# Minibinder variants against a 2Fe-2S ferredoxin-type protein

The target is a 2Fe-2S ferredoxin-type domain-containing protein from Bilateria, possibly one domain of a longer chain. Its site combines a cysteine-rich loop, neighbouring helices and the C-terminal end.

Target sequence: MISVTFVNRDGDSMKVKAKVGDTFLDAAINNDVDLEGFGACEGTLSCSTCHIIFKKEDFDKLPDKPSDEEMDMLDLAYGLCDTSRLGCQITLTESMDGIVVTVPAQVADARNR

The starting binder, 63 residues long, meets the site with two helices: NRVRRVRKELLMIIRDIVIDVSELLDELGIKDKRIRKSIIKRVANRIIEIMSIILYRVALEEQ

Modelled complex:
Amino acid sequence: MISVTFVNRDGDSMKVKAKVGDTFLDAAINNDVDLEGFGACEGTLSCSTCHIIFKKEDFDKLPDKPSDEEMDMLDLAYGLCDTSRLGCQITLTESMDGIVVTVPAQVADARNR
Amino acid sequence: NRVRRVRKELLMIIRDIVIDVSELLDELGIKDKRIRKSIIKRVANRIIEIMSIILYRVALEEQ
Repeated sequence: MISVTFVNRDGDSMKVKAKVGDTFLDAAINNDVDLEGFGACEGTLSCSTCHIIFKKEDFDKLPDKPSDEEMDMLDLAYGLCDTSRLGCQITLTESMDGIVVTVPAQVADARNR
Repeated sequence: NRVRRVRKELLMIIRDIVIDVSELLDELGIKDKRIRKSIIKRVANRIIEIMSIILYRVALEEQ
């Protein structure tokens, strides 16, 4: 088990314990992290609602580059930046213990209103 | 290029439909993650099939 912290746009920190081999999406769902609308597609890579932002140093250490499919869907995300990824595509490793990721505002719900 | 622009628009449509389906599953009380994923994947796959046809036609028109 490793520690993962999700920080929302308002600066609220939600620290959880997650299993190595799970994704960031799994970590959020399994711990009922209060992130409205997060992971709507259940990791099927058909939405961008699991968008997370890494610190630069953490981003540079990620073991895998995003696939073309991830990049296409990620391009739709609100608040996209250079260290953005889709959390359903990143598997937790032991070296990530204590990692902090930021979850930007949920644009899809706002636009649908 | 027109193909890239149309692809982006279609991906936005897929995203919006999937979010709507997710919300409907919540309203229906369907909480099982395996069932939810199966339903969402079937819907998304059908839309992707249609998207492929549309993109093929757009690509031919650009030639």

The structures and binding effects here may be plausible, but all are computed rather than measured. Each round is compared with the template, the best design so far, and replacements carry forward only where stated.

## Around the cysteine-rich loop

Round 1 puts serine in place of Asp16, which forms a salt bridge with target Arg111, and tryptophan in place of Ile40, which rests against target Cys41. I'd call the pair a loser for predicted binding. No reliable bound structure emerges, so crowding by tryptophan is only a possible cause.

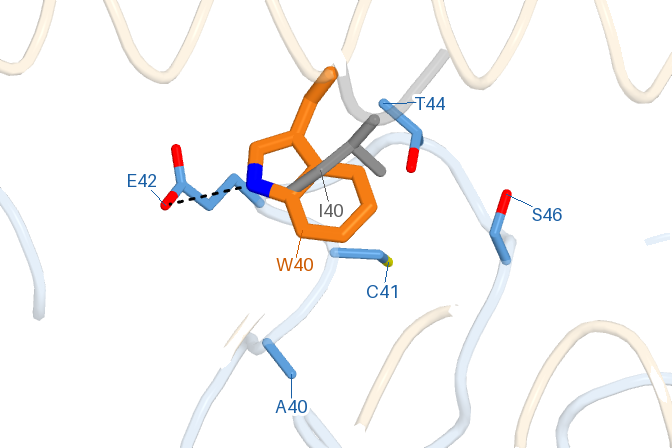
Tryptophan (orange) in place of binder Ile40 (gray), with target residues including Cys41 and Glu42 in blue. These views use one predicted model apiece and draw its polar contacts as dashes; the description keeps to bonds found in a majority of the models.

Round 2 tries proline in place of Ile14 and tyrosine in place of Ala44; both originals graze target Ser46. The likely effect is weaker predicted binding. The complex is too uncertain to read, though proline could disrupt helix 1 and tyrosine may not fit.

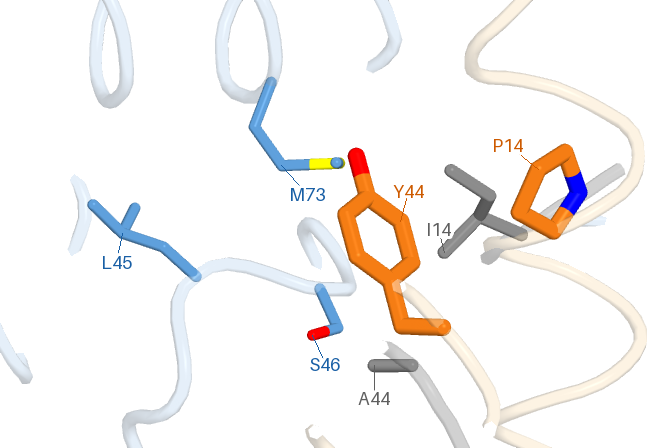
Proline in place of binder Ile14 and tyrosine in place of Ala44, near target Leu45, Ser46 and Met73.

Round 3 puts alanine in place of Ser22, which touches target Ala40 and hydrogen-bonds to its backbone. Under this replacement, modelled binding is essentially unaffected. Alanine keeps the packing, suggesting that the hydrogen bond adds little.

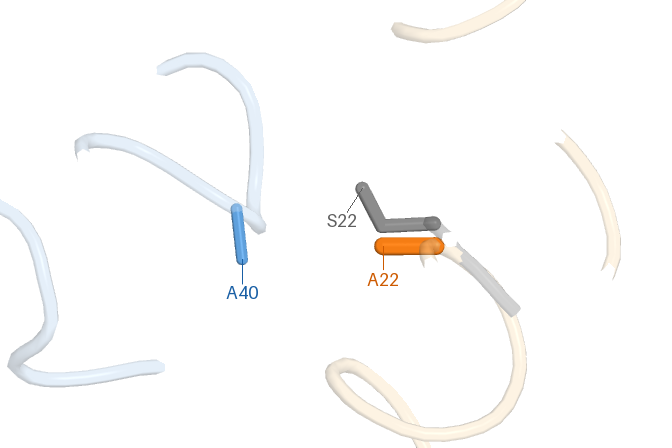
Alanine in place of binder Ser22, beside target Ala40.

## The flanking helices and loop edge

Round 4 tries isoleucine in place of Met12, which lies against target Leu76. Probably, this leaves predicted binding about as tight. Isoleucine meets the same leucine, so either hydrophobic side chain seems to serve.

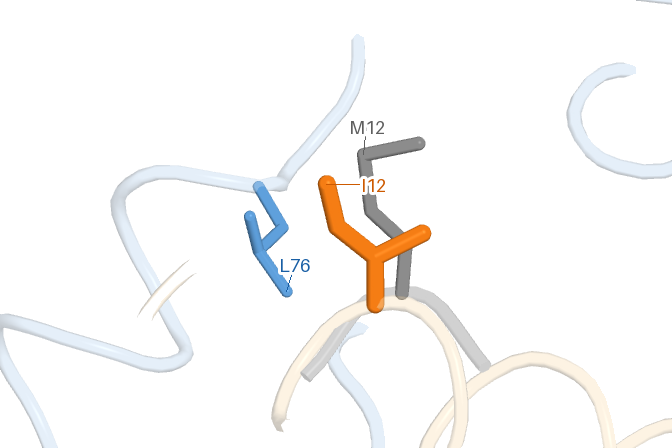
Isoleucine in place of binder Met12, beside target Leu76.

Round 5 puts arginine in place of Lys33, a helix 2 residue that touches target Ile29 and pairs with target Glu42. The prediction suggests better binding, and Arg33 joins the template. Arginine keeps both contacts, packs against target Glu42 and adds a salt bridge to target Asp26. Its broad guanidinium group probably helps by spanning two carboxylates.

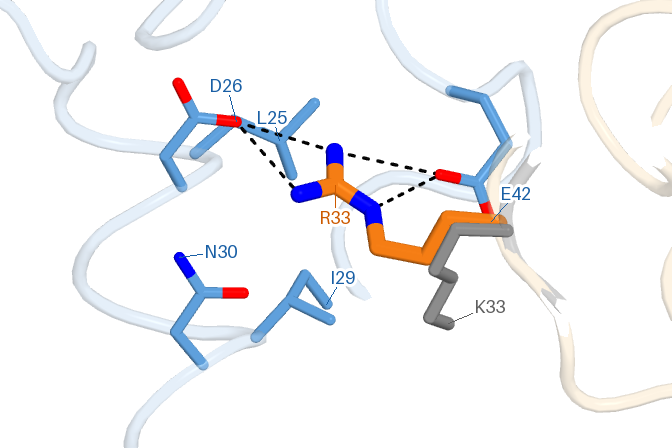
Arginine in place of binder Lys33, with target Asp26, Ile29 and Glu42.

Round 6 combines proline in place of Arg7, which pairs with target Asp72, and tyrosine in place of Arg33, which bridges target Asp26 and Glu42. I'd call this a heavy loser for predicted binding. Proline makes no lasting contact, and tyrosine merely leans on target Glu42. Lost salt bridges and a strained helix could both contribute.

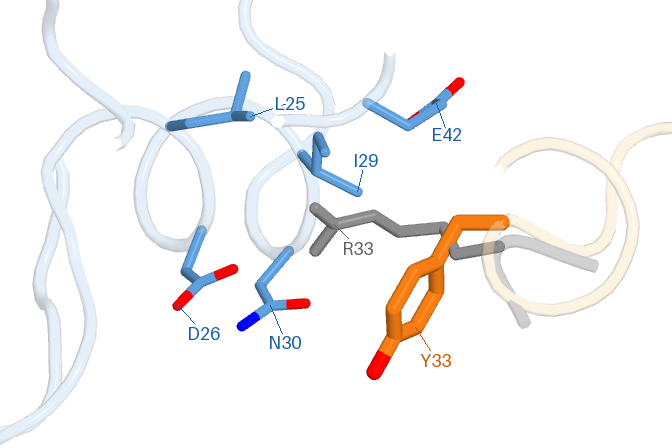
Tyrosine in place of binder Arg33, with target Asp26, Ile29 and Glu42.

Round 7 again puts tyrosine in place of the bridging Arg33, with lysine in place of Asp16, which now only brushes target Arg111. The expected effect is much weaker binding. The binder cannot be placed reliably; plausibly, tyrosine forfeits the charge pairing while lysine repels the target's arginine.

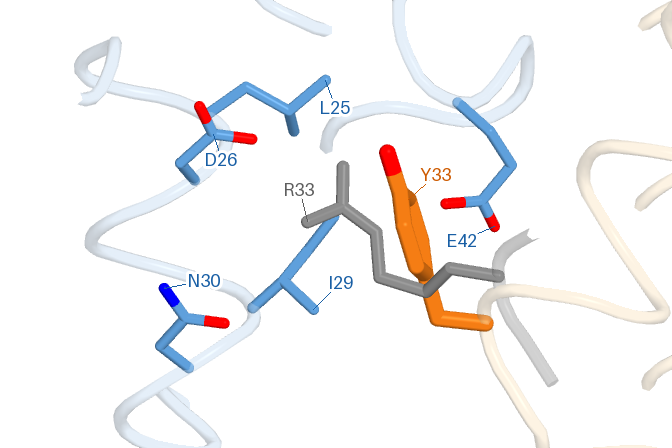
Tyrosine in place of binder Arg33, near target Asp26, Asn30 and Glu42.

Round 8 tries arginine in place of Asp20, which pairs with target Arg111, and serine in place of Ala44, which grazes target Ser46. Under these replacements, computed binding is about the same. Serine's contact stays marginal, while binder positions 20 and 23 both lose their bridges to target Arg111, which therefore look dispensable here.

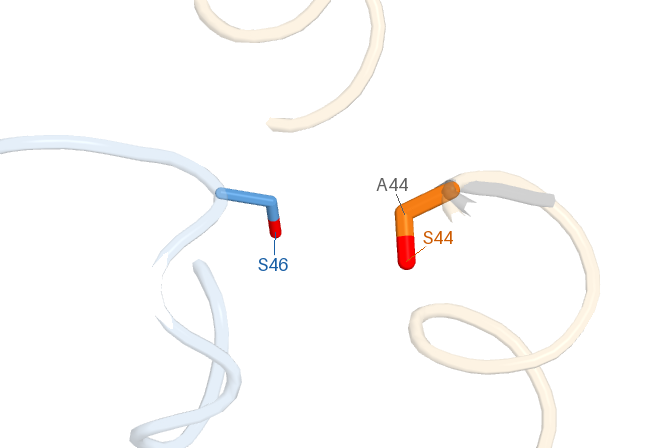
Serine in place of binder Ala44, beside target Ser46.

Round 9 puts threonine in place of Lys37, which lies across target Glu42 and Thr44, and histidine in place of Ala44, just touching target Ser46. This is predicted to leave the binder holding less tightly. Histidine hydrogen-bonds to that serine, and binder Arg7 and Val18 gain packing, but threonine scarcely reaches target Glu42 and binder Arg33 stops packing against it. Those losses may outweigh the gains.

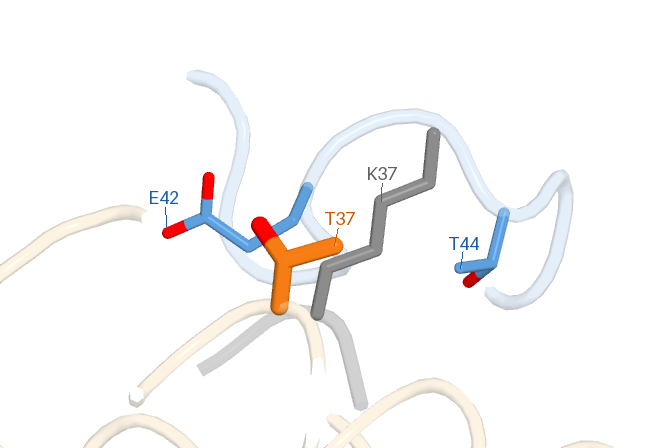
Threonine in place of binder Lys37, with target Glu42 and Thr44.

## The loop and the target's C-terminal end

Round 10 tries histidine in place of both Arg15, which touches target Cys47 and hydrogen-bonds to the target's Leu76 backbone, and Arg33, partner of target Asp26 and Glu42. The calculation suggests essentially unchanged binding. Binder His15 nestles among target Cys47, Ser48, Met73 and Leu76, hydrogen-bonding to the serine's backbone and side chain. Binder His33 keeps its packing but trades its salt bridges for a hydrogen bond to target Glu42. A gain and a loss may cancel.

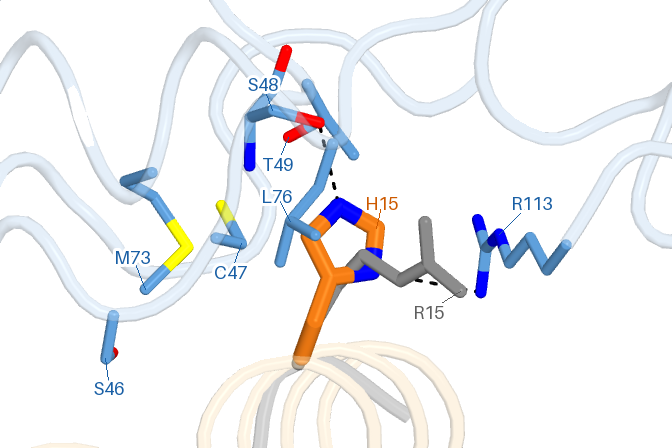
Histidine in place of binder Arg15, with target Cys47, Ser48, Met73 and Leu76.

Round 11 puts glutamate in place of Arg15, which contacts target Cys47 and Leu76, and alanine in place of Ser22, against target Ala40. I'd call the pair a winner for predicted binding, and both enter the template. Glutamate packs against target Cys47 and Leu76, hydrogen-bonds to the backbone and side chain of target Ser48, and pairs with target Arg113. Alanine retains its packing, and binder Lys41 settles against target Thr44. Since alanine alone is neutral in round 3, glutamate probably supplies the gain, its charge suiting the nearby arginine.

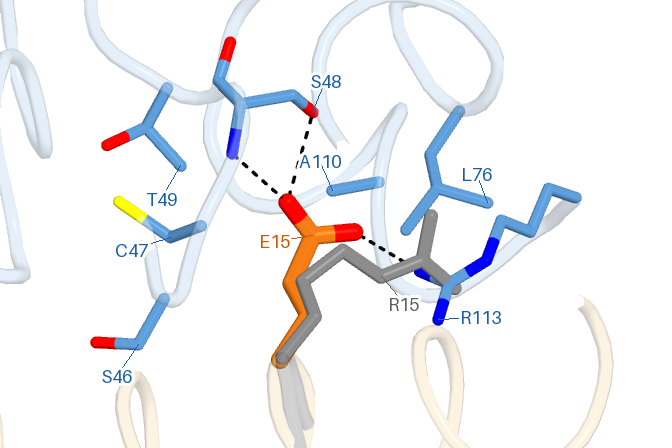
Glutamate in place of binder Arg15, with target Cys47, Ser48, Leu76 and Arg113.

Round 12 tries glutamate in place of Asp16, which skims target Ala110, Arg111 and Arg113, and arginine in place of Lys37, against target Glu42 and Thr44. The expected effect is binding neither stronger nor weaker. Glutamate only brushes target Arg111 and arginine packs as lysine does, consistent with both preserving their chemistry.

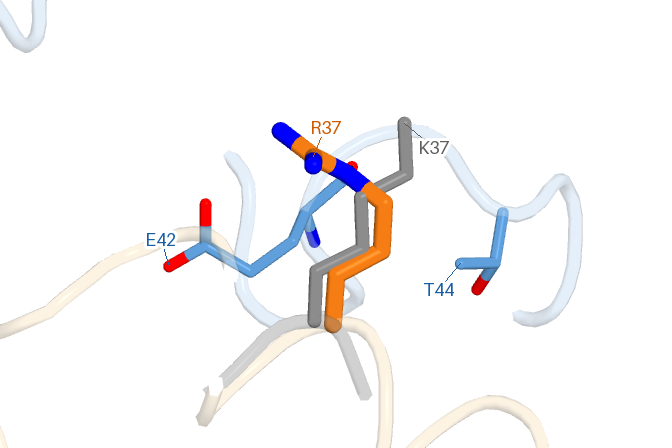
Arginine in place of binder Lys37, with target Glu42 and Thr44.

Round 13 puts isoleucine in place of Glu15, partner of target Ser48 and Arg113, and aspartate in place of Glu23, which pairs with target Arg111. Under these replacements, predicted binding is far worse. Isoleucine touches target Cys47, Met73 and Leu76 but loses the polar bonds, aspartate falls out of contact, and binder Ile19 leaves target Val107. Round 8 tolerates losing the bridge from position 23, which casts suspicion on isoleucine without isolating it.

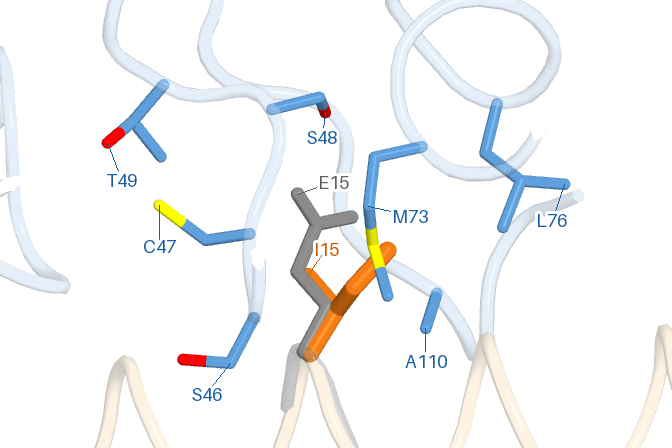
Isoleucine in place of binder Glu15, with target Cys47, Ser48, Met73 and Leu76.

Round 14 tries glutamate in place of Asp20, which pairs with target Arg111. Probably, this leaves modelled binding just as tight. The bridge persists, so either length of acid appears to reach.

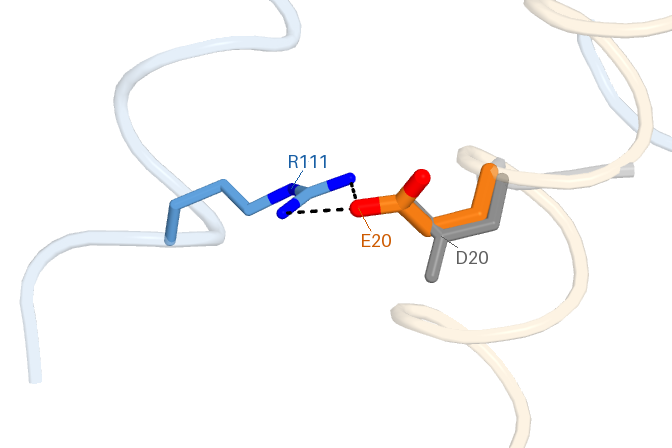
Glutamate in place of binder Asp20, beside target Arg111.

Round 15 puts glutamate in place of Ser38, which has no lasting target contact, and leucine in place of Lys41, against target Thr44. The prediction suggests little change in binding. Glutamate also finds no partner, while leucine meets the same threonine, apparently standing in for lysine's hydrocarbon stem.

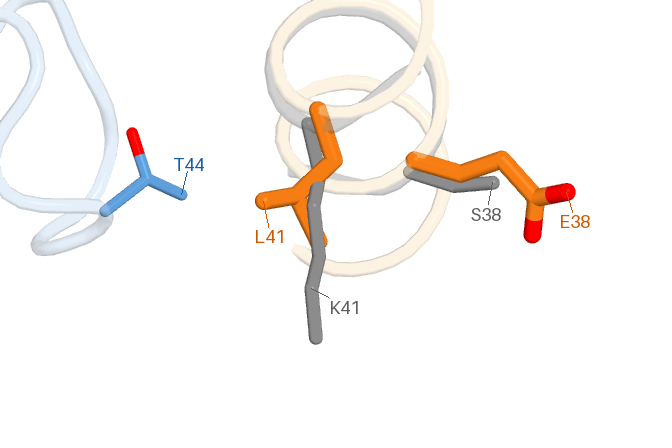
Glutamate in place of binder Ser38 and leucine in place of Lys41, with target Thr44.

## The loop and the adjoining acidic helix

Round 16 tries tyrosine in place of Arg7, now only grazing target Asp72, and arginine in place of Glu15, partner of target Ser48 and Arg113. I'd call this a loser for computed binding. Tyrosine packs against and hydrogen-bonds to target Asp72, and binder Ile14 meets target Ser46. Arginine touches target Cys47 and bonds to the target's Leu76 and Ala110 backbones, but abandons the Ser48 bonds and brings positive charge near target Arg113, a plausible cost.

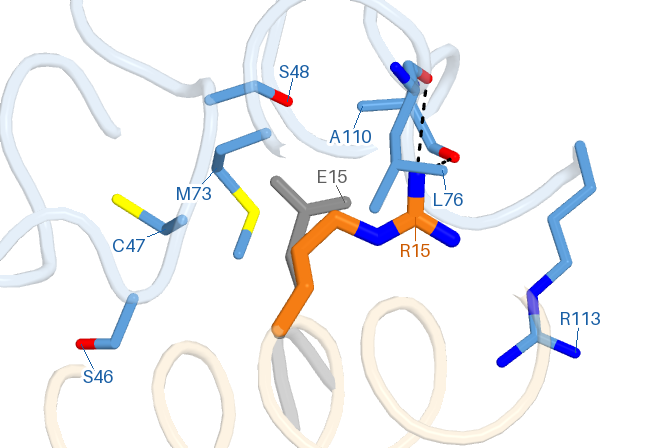
Arginine in place of binder Glu15, with target Ser48, Leu76, Ala110 and Arg113.

Round 17 puts alanine in place of Lys8, which pairs with target Asp75 and touches target Leu76, and aspartate in place of Glu15, bonded to target Ser48 and Arg113. The expected effect is far weaker binding. Alanine loses contact, while aspartate keeps its packing and serine bonds but misses the arginine. Binder Ile14 and Val18 gain loop contacts as binder Leu11 and Ile19 lose target Met73 and Val107, respectively. Either shortened side chain could be responsible.

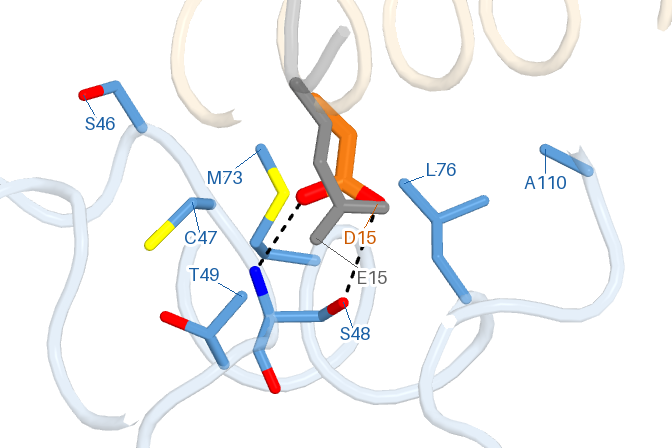
Aspartate in place of binder Glu15, with target Cys47, Ser48 and Leu76.

Round 18 tries methionine in place of Ile14, which grazes target Ser46, and arginine in place of Ile48, which has no stable target partner. Under these replacements, predicted binding is better, and both are kept. Methionine packs against target Ser46 and Met73, while arginine hydrogen-bonds to the target's Leu45 backbone and pairs with target Glu69. Longer reach probably helps, though the two contributions cannot be separated.

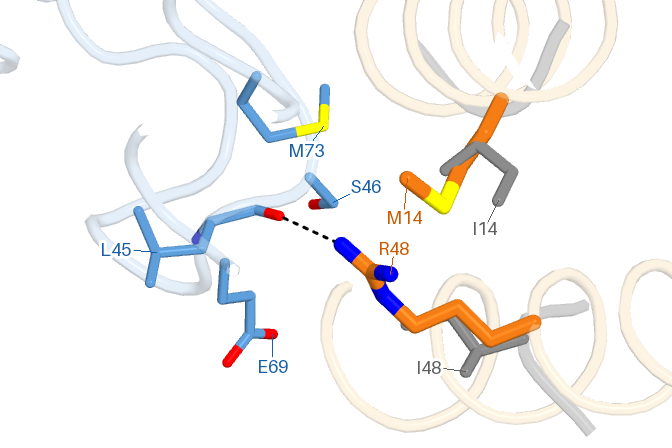
Methionine in place of binder Ile14 and arginine in place of Ile48, with target Leu45, Ser46, Glu69 and Met73.

## The whole interface

The best design comes from round 18 and carries Met14, Glu15, Ala22, Arg33 and Arg48. Its interface is confidently modelled, and its predicted binding is far better than the starting binder's.

Final sequence: NRVRRVRKELLMIMEDIVIDVAELLDELGIKDRRIRKSIIKRVANRIREIMSIILYRVALEEQ

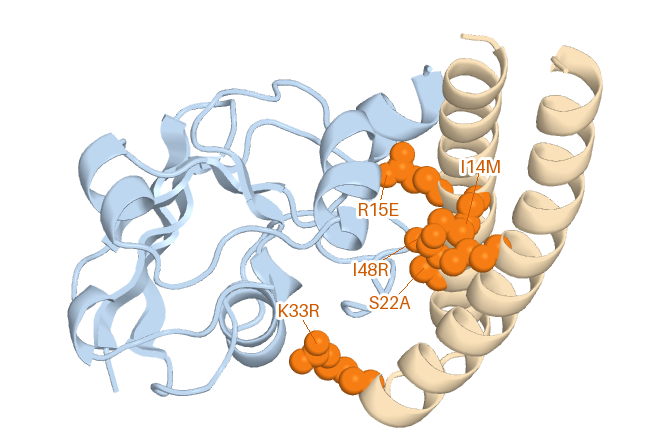
The final complex, with the target pale blue, the binder pale orange and side chains that differ from the start as orange spheres.

On helix 1, the predictions favor glutamate at position 15, hydrogen-bonded to target Ser48; its bridge to target Arg113 is absent from the final model and so less certain. Around it, binder Leu11, Met12, Met14, Val18 and Ile19 supply hydrophobic packing, while binder Arg7 and Lys8 complement target Asp72 and Asp75.

On helix 2, they favor arginine at 33, between target Asp26 and Glu42, with binder Arg36, a long side chain at 37 and Ile40 lining the loop. Binder Arg48, facing target Glu69, is favored together with Met14. Binder positions 12, 20, 22, 38 and 41 tolerate the alternatives tried.

The cautions all come from paired replacements. The predictions disfavor combinations that put proline in helix 1, add bulky rings at 40 or 44, put tyrosine at 33, shorten Lys8 or Lys37, or give up Glu15.